Client: My target is a Cupin 2 barrel domain protein from Halobacteria, possibly just one domain of it, and my binder is a nanobody.

Target sequence: MNAIAIAEEAAELEEEAKESVESIRTDSFSLEVMRFEPGDEDPMHAHAEEEIYHVDSGAGKINVEGDITPVSSGDVIHLEPGTDHQFLEFEDELVMSVLYAPAKGANQ

Starting nanobody: EVQLLESGGGEVQPGGSLRLSCAASGFTISSYYLSWYRQAPGKQREWVSTIFINGKTLYAESVKGRFTISRDNAKNTLYLQMSSLRAEDTAVYYCAAFRSDDDDDYYDLYWGQGTLVTVKP

In silico complex, binder last:
Amino acid sequence: MNAIAIAEEAAELEEEAKESVESIRTDSFSLEVMRFEPGDEDPMHAHAEEEIYHVDSGAGKINVEGDITPVSSGDVIHLEPGTDHQFLEFEDELVMSVLYAPAKGANQ
Amino acid sequence: EVQLLESGGGEVQPGGSLRLSCAASGFTISSYYLSWYRQAPGKQREWVSTIFINGKTLYAESVKGRFTISRDNAKNTLYLQMSSLRAEDTAVYYCAAFRSDDDDDYYDLYWGQGTLVTVKP
């Protein structure tokens, strides 16, 4: 059983001044915890993997290929492979988990 | 040395036009995502527009139809043509260049120092 406390991972990211950490990895998927705050930059990018983001706490916006949508705690965002996106305009802190399927980098 | 240098800012009447330039040196813009951001006093920096490597353009809703982003790879320069300017467009405008490589744990993110645009009340 792999169990993580997202709030504890986010606190550790803040202490280390890091934006993300891979918390779970299996042959089928991986999960990262991400943390952004005002002034951080998530540049526009895409991944080869399918992605599901869950917003654990906080608020901000996501720009999906030009369509900017607010995100907040409890939201789930699905992105198909190759979808250009960025998170931006963080209000205070934005904490998310992202699941990559297949595991990030497994097909590379 | 890598630099992005904005120019073209200034004072303008409401309804007027300005063209901002962002000249790059030390790297070639053709392989980068290029963006404009702006920051008004006391506010968070906000995204304005992005031009992709393939020429696709995206705009924030507040500027769509009034601003046009473009680039000239031969001159290594990014542009923002602004028209129908409003008081709300008053801000310091920044250009940014971004490139990421899936093979690396790093990315290139470069920022200009900004150019002030003031739309008179």

Where do they meet?

Consultant: At a patch of loops and strands where the target's nonpolar P43, M44, I68 and L88 lie among its acidic E41, E65 and D84. Numbering is sequential along each chain, not by an antibody scheme. Every structure and outcome here is computed, with nothing measured in a lab.

Client: In round one, does F to L at position 98 improve recognition of the target?

Consultant: No, predicted recognition worsens. The binder's F98, in CDR3, rests against the target's P43 and M44, and with leucine the nanobody cannot be placed reliably. Leucine may give up the ring's broad surface while offering nothing in exchange. The starting design stays.

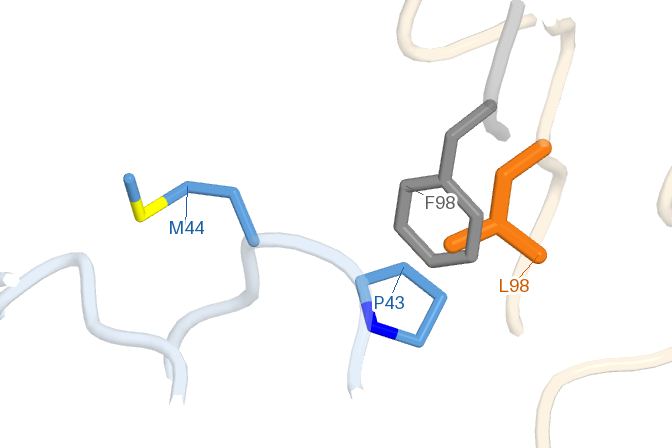
F to L at position 98, with the old side chain gray, the new one orange, and target P43 and M44 blue. The close-ups each come from a single predicted structure, whose polar contacts are dashed; some don't hold up in repeat predictions, and the text doesn't count them.

Client: What follows from Y to E at position 33 with L to F at position 58?

Consultant: Decline is the prediction, so neither is kept. In CDR1, Y33 touches target M44 and hydrogen-bonds to target D84, while L58 in CDR2 lies against target E65 and G66. The variant has no dependable placement. Glutamate might be repelled by D84, but the two mutations cannot be separated here.

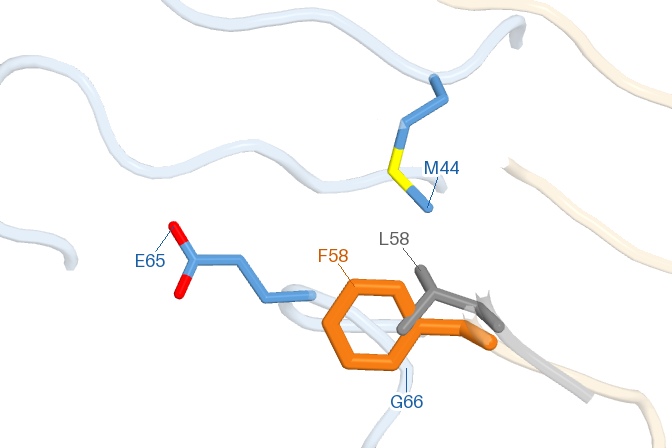
L to F at position 58, with target M44, E65 and G66.

Client: With L to Q at position 58, would the binder hold on more firmly?

Consultant: No, it is expected to hold less firmly. Leucine's contact with target E65 and G66 gives way to an uncertain arrangement. A flexible amide may fit this spot poorly, though no new contacts are available to confirm that. The starting design remains the best so far.

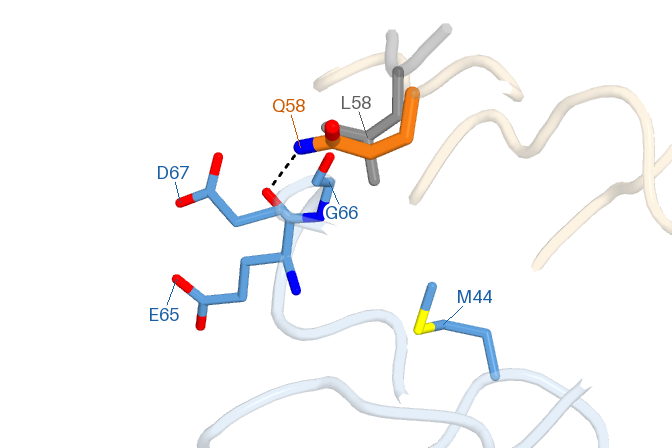
L to Q at position 58, with target M44, E65, G66 and D67.

Client: Is the interaction likely to be reinforced by L to F at position 58 with D to T at position 108?

Consultant: No, it is predicted to be undermined, and both are dropped. The binder's D108, in CDR3, has no consistent partner, whereas L58 meets target E65 and G66. That casts suspicion on the phenylalanine, but the variant's placement is unclear, and D108 could matter to its own loop's shape.

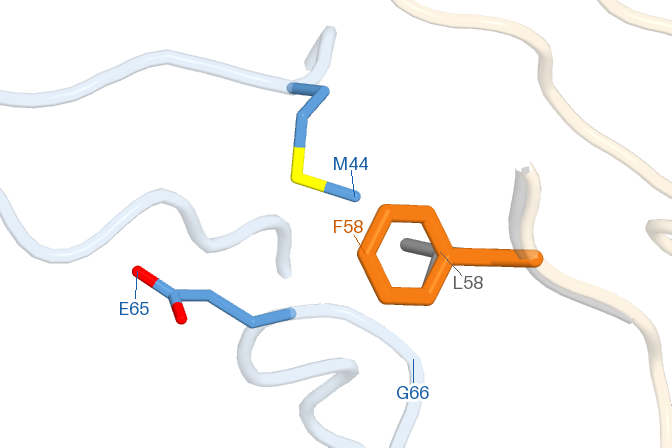
L to F at position 58, with the variant laid onto the earlier design's pose beside target M44, E65 and G66.

Client: I only have budget for variants that improve binding. Does L to Y at position 58 qualify?

Consultant: It qualifies; predicted binding goes up. Tyrosine keeps leucine's contacts with target E65 and G66, reaches M44 and D84, and hydrogen-bonds to D84. Elsewhere, binder W47 gains contact with target G66, while binder Y33 loses its hydrogen bond to D84. The likely advantage is a ring that covers the methionine while presenting a hydroxyl to the carboxylate. This becomes the best design so far.

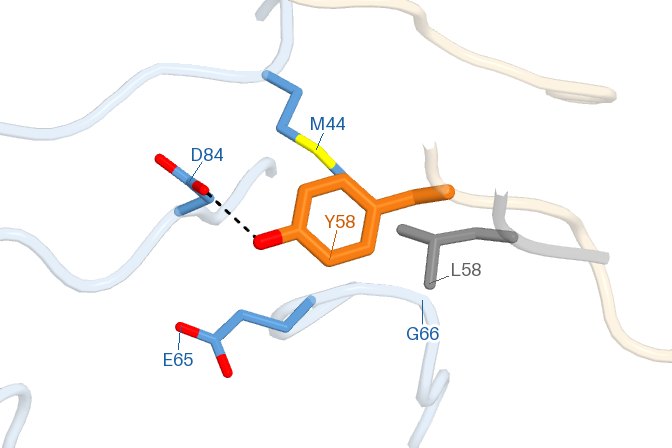
L to Y at position 58, with target M44, E65, G66 and D84.

Client: What is your verdict on Y to M at position 58?

Consultant: Very unfavourable; computed binding falls sharply. Methionine has neither the ring that lies against target M44, E65 and G66 nor the hydroxyl that bonds to D84, which may be why no trustworthy complex emerges. Y58 stays.

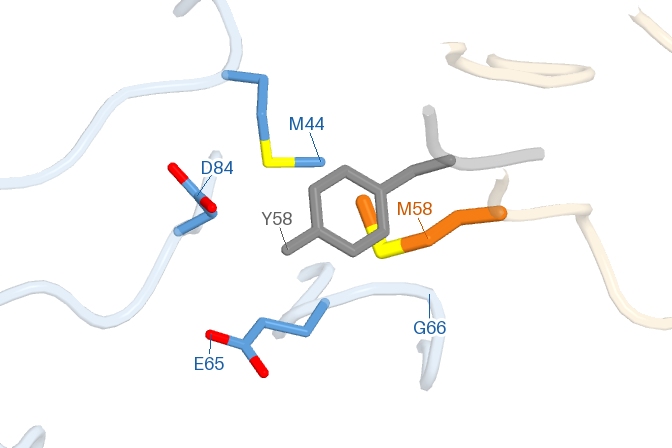
Y to M at position 58, with target M44, E65, G66 and D84.

Client: Does F to Y at position 52, with D to E at position 104, improve recognition?

Consultant: No, modelled recognition worsens. In CDR2, Y52 retains phenylalanine's contacts with target M44 and D84 and adds a hydrogen bond to D84. In CDR3, however, D104 has a salt bridge to target K104 that E104 fails to keep. Either mutation could be responsible, so an added hydrogen bond does not guarantee a better design. Neither is kept.

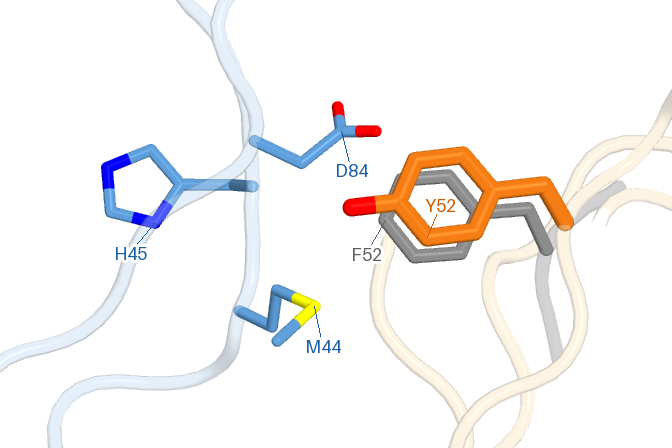
F to Y at position 52, with target M44, H45 and D84.

Client: How would you sum up K to S at position 56?

Consultant: A steep predicted decline. In the best design so far, K56 in CDR2 forms a salt bridge with target D84, and with serine the docking becomes uncertain. A short, neutral side chain presumably cannot replace a long, positive one beside this acidic patch. K56 is retained.

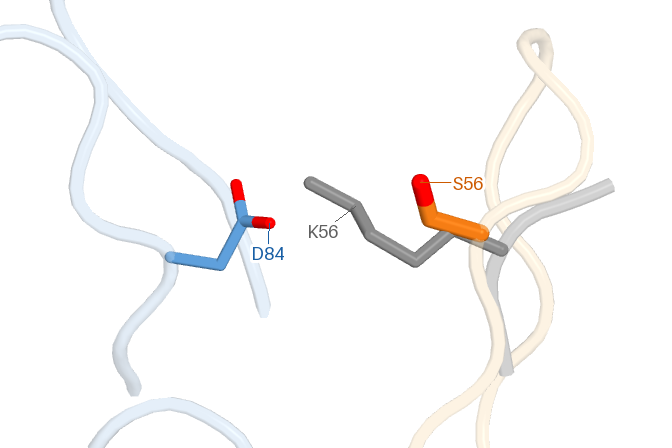
K to S at position 56, with target D84.

Client: Would F to Q at position 52, together with L to V at position 109, give a firmer hold?

Consultant: Yes, a firmer one is predicted. Binder F52 lies against target M44 and D84, whereas Q52 only grazes D84. In CDR3, L109 meets target E41 and P43, whereas V109 just brushes P43. Meanwhile, binder Y33 settles against D84 and regains its hydrogen bond, and binder T50 reaches M44, though binder D102 loses contact with target Q108. Less bulk may let the neighbours seat better, but neither mutation can take the credit alone. Both carry forward.

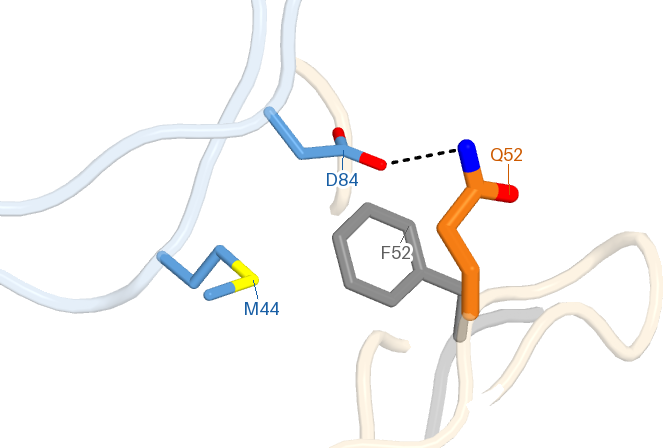
F to Q at position 52, with target M44 and D84.

Client: Is S to G at position 100 likely to reinforce the interaction?

Consultant: No, the prediction leaves it about as it is. S100 in CDR3 only skims target H45, and glycine makes no lasting contact, so there seems little to lose. The best design so far keeps serine.

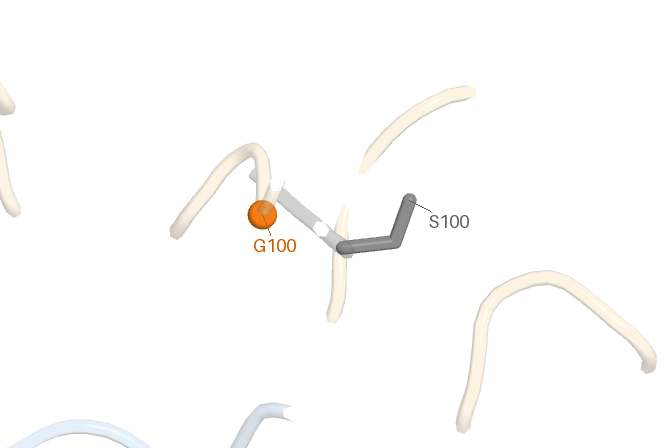
S to G at position 100, with no target residue close enough to be drawn.

Client: Does Y to L at position 58, with V to F at position 109, earn a place in my budget?

Consultant: It doesn't; expected binding goes down. L58 still touches target E65 and D84 but loses M44 and the hydrogen bond to D84, while F109 makes fuller contact than valine with target P43.

The nanobody also shifts. Its Y33 leaves target M44 and H45 for A46 and loses its bond to D84, its Y37 bonds to the backbone of M44, and its K56 pairs with E65. The gains apparently fail to offset the losses, and both mutations are dropped.

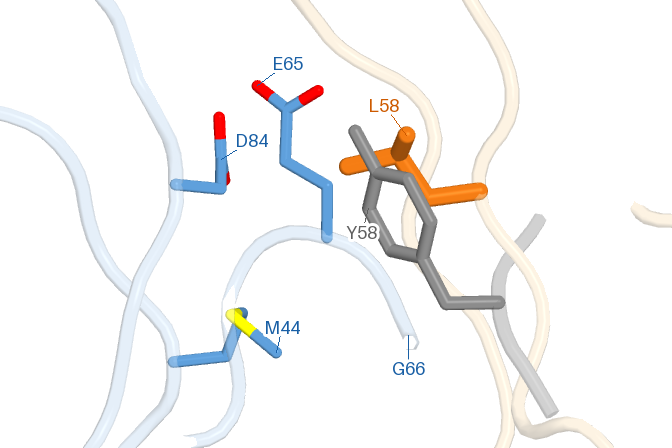
Y to L at position 58, with target M44, E65, G66 and D84.

Client: What verdict would you give D to Y at position 104?

Consultant: Neutral; predicted binding is flat. By this round, binder D104 has only a glancing contact with target K104. Tyrosine lies more fully against that lysine but gives up the complementary charge, perhaps an even trade. D104 stays.

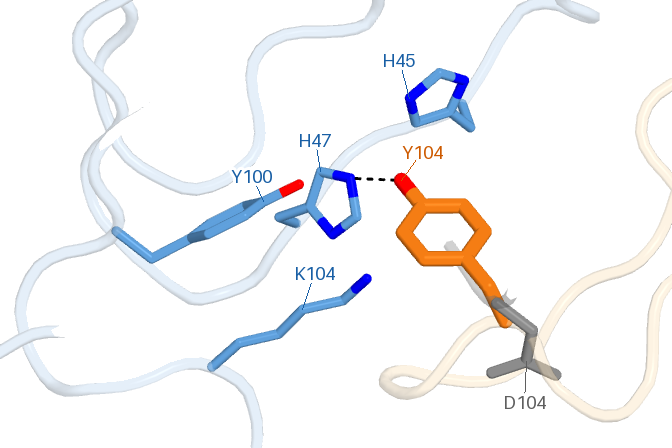
D to Y at position 104, with target H45, H47, Y100 and K104.

Client: Is recognition improved by Q to F at position 52 with Y to N at position 58?

Consultant: No, computed recognition is far worse, and neither is kept. Binder Q52 makes only light contact with target D84, but Y58 spans M44, E65 and D84. Asparagine is probably too short to do the same, although the variant has no reliable placement and the restored phenylalanine may contribute.

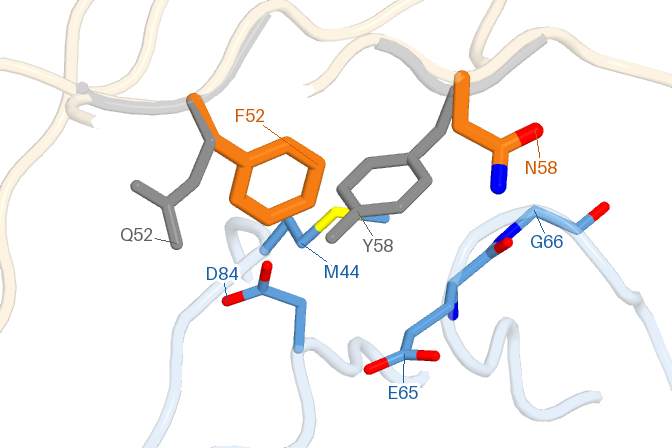
Y to N at position 58 and Q to F at position 52, with the variant laid onto the earlier design's pose beside target M44, E65, G66 and D84.

Client: What is the effect of D to Q at position 103?

Consultant: None, by prediction. D103 in CDR3 has a backbone hydrogen bond with target K104, while Q103 leans on target Q108 instead. The salt bridge between binder R45 and target E41 also disappears. The contacts don't explain why this evens out. D103 is retained.

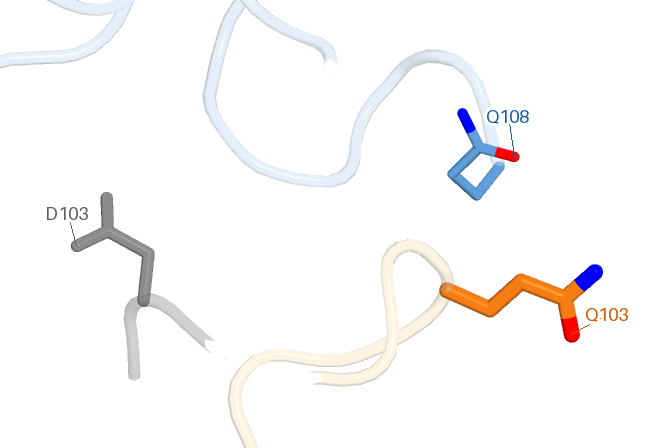
D to Q at position 103, with the old binder laid onto the new pose beside target Q108.

Client: Would the binder grip more firmly with Y to F at position 58 and D to G at position 105?

Consultant: No, its modelled grip is much weaker. F58 keeps the contacts with target M44, E65 and D84 but lacks the hydroxyl that bonds to D84. Position 105, in CDR3, has no stable contact before or after. The lost hydrogen bond is the natural suspect, though glycine could also loosen the loop. Neither carries forward.

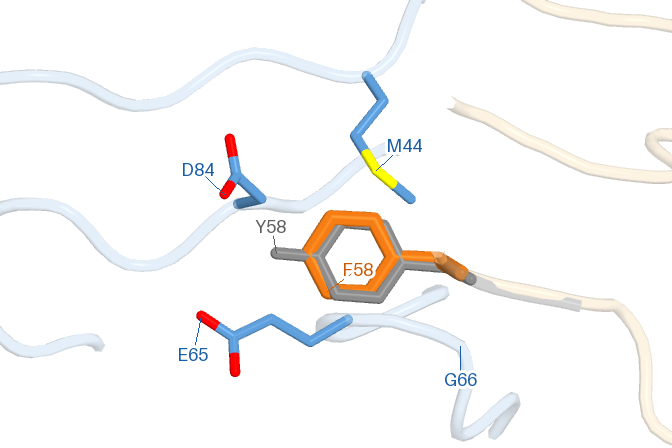
Y to F at position 58, with target M44, E65, G66 and D84.

Client: Is the interaction likely to be reinforced by Y to T at position 58?

Consultant: No, it is expected to be undermined. Threonine still touches target E65 and hydrogen-bonds to D84, but it misses M44, and the nanobody moves. Binder Y33 trades target M44 and H45 for A46 and loses its bond to D84. Binder Y37 bonds to the backbone of M44, and binder W47 meets E65. A hydroxyl without tyrosine's reach seems insufficient, and Y58 stays.

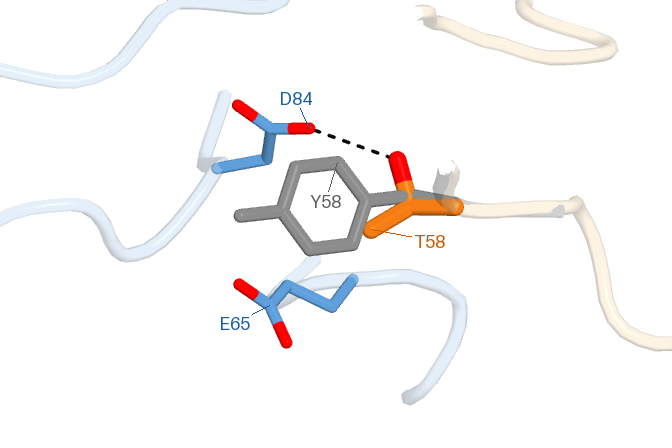
Y to T at position 58, with the old binder laid onto the new pose beside target E65 and D84.

Client: Does Q to F at position 52, with Y to E at position 58, qualify for my budget?

Consultant: It doesn't; predicted binding drops steeply. Binder Q52's faint contact with target D84 and Y58's contacts with M44, E65 and D84 give way to an unresolved complex. Glutamate beside two target acids plausibly causes repulsion, though its effect is not isolated. The best design so far is unchanged.

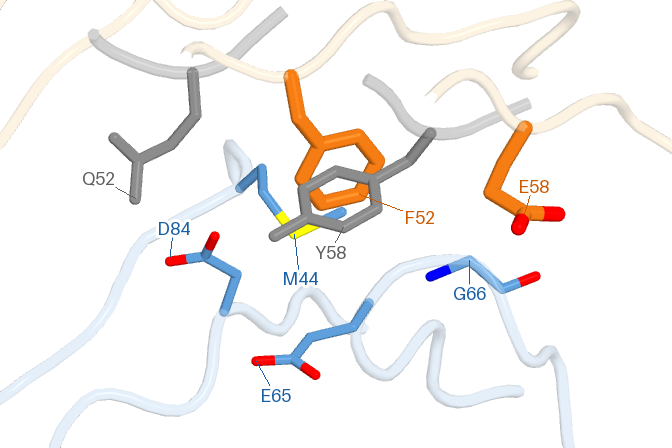
Y to E at position 58 and Q to F at position 52, with target M44, E65, G66 and D84.

Client: What is the verdict on F to N at position 98?

Consultant: Favourable; predicted binding goes up. At this stage, binder F98 rests only on target P43. Asparagine preserves that contact and adds a hydrogen bond to the backbone of target M44. Neither phenylalanine's nor leucine's side chain can form such a bond, which probably explains the gain. N98 is kept.

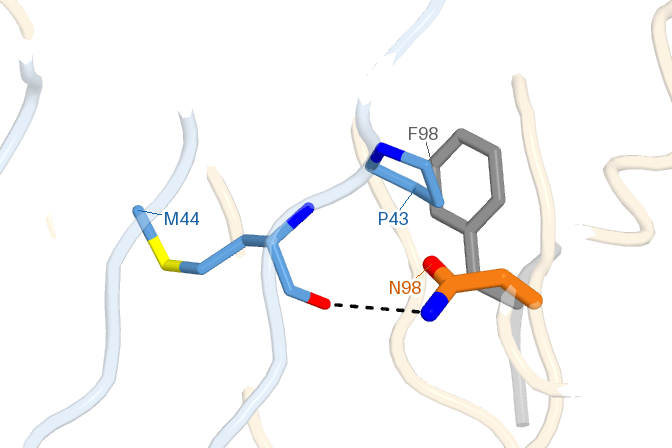
F to N at position 98, with target P43 and M44.

Client: Which design is best overall?

Consultant: The one combining L to Y at position 58, F to Q at position 52, L to V at position 109 and F to N at position 98. It is predicted to bind far better than the start, with a confidently modelled interface.

Final sequence: EVQLLESGGGEVQPGGSLRLSCAASGFTISSYYLSWYRQAPGKQREWVSTIQINGKTYYAESVKGRFTISRDNAKNTLYLQMSSLRAEDTAVYYCAANRSDDDDDYYDVYWGQGTLVTVKP

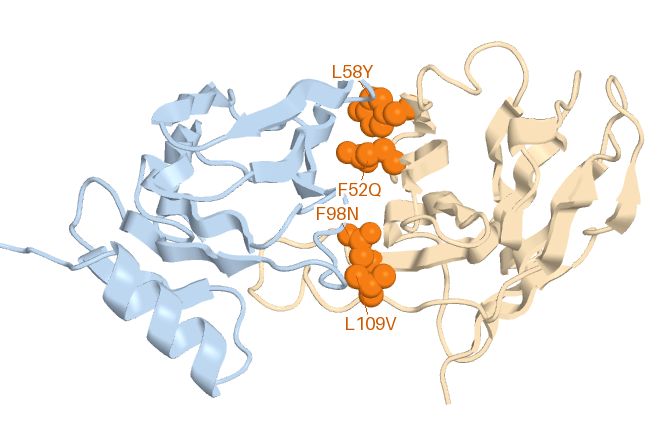
The whole final complex, with the target pale blue, the binder pale orange, and side chains that differ from the start as orange spheres.

Client: So what does this target want from a binder?

Consultant: The predictions favour covering target M44 while supplying hydrogen bonds to target D84. The binder's Y33 and Y58 do both, and nothing else tried at 58 matches tyrosine. At 98 they favour a small amide that touches target P43 and bonds to the neighbouring backbone, and at 52 and 109 the smaller glutamine and valine, supported only as a pair.

The framework contributes too: W47 covers target M44, N63, G66 and I68, Y37 bonds to target Q86, and R45 and W111 engage target E41. Lysine also looks worth keeping at 56, although its salt bridge is not among the final contacts.

The predictions argue against stripping the ring or hydroxyl from Y58, against leucine at 98 and, more tentatively, against acids at 33 or 58, which face an already acidic surface. The single mutations tried at binder positions 100, 103 and 104 bring no predicted gain.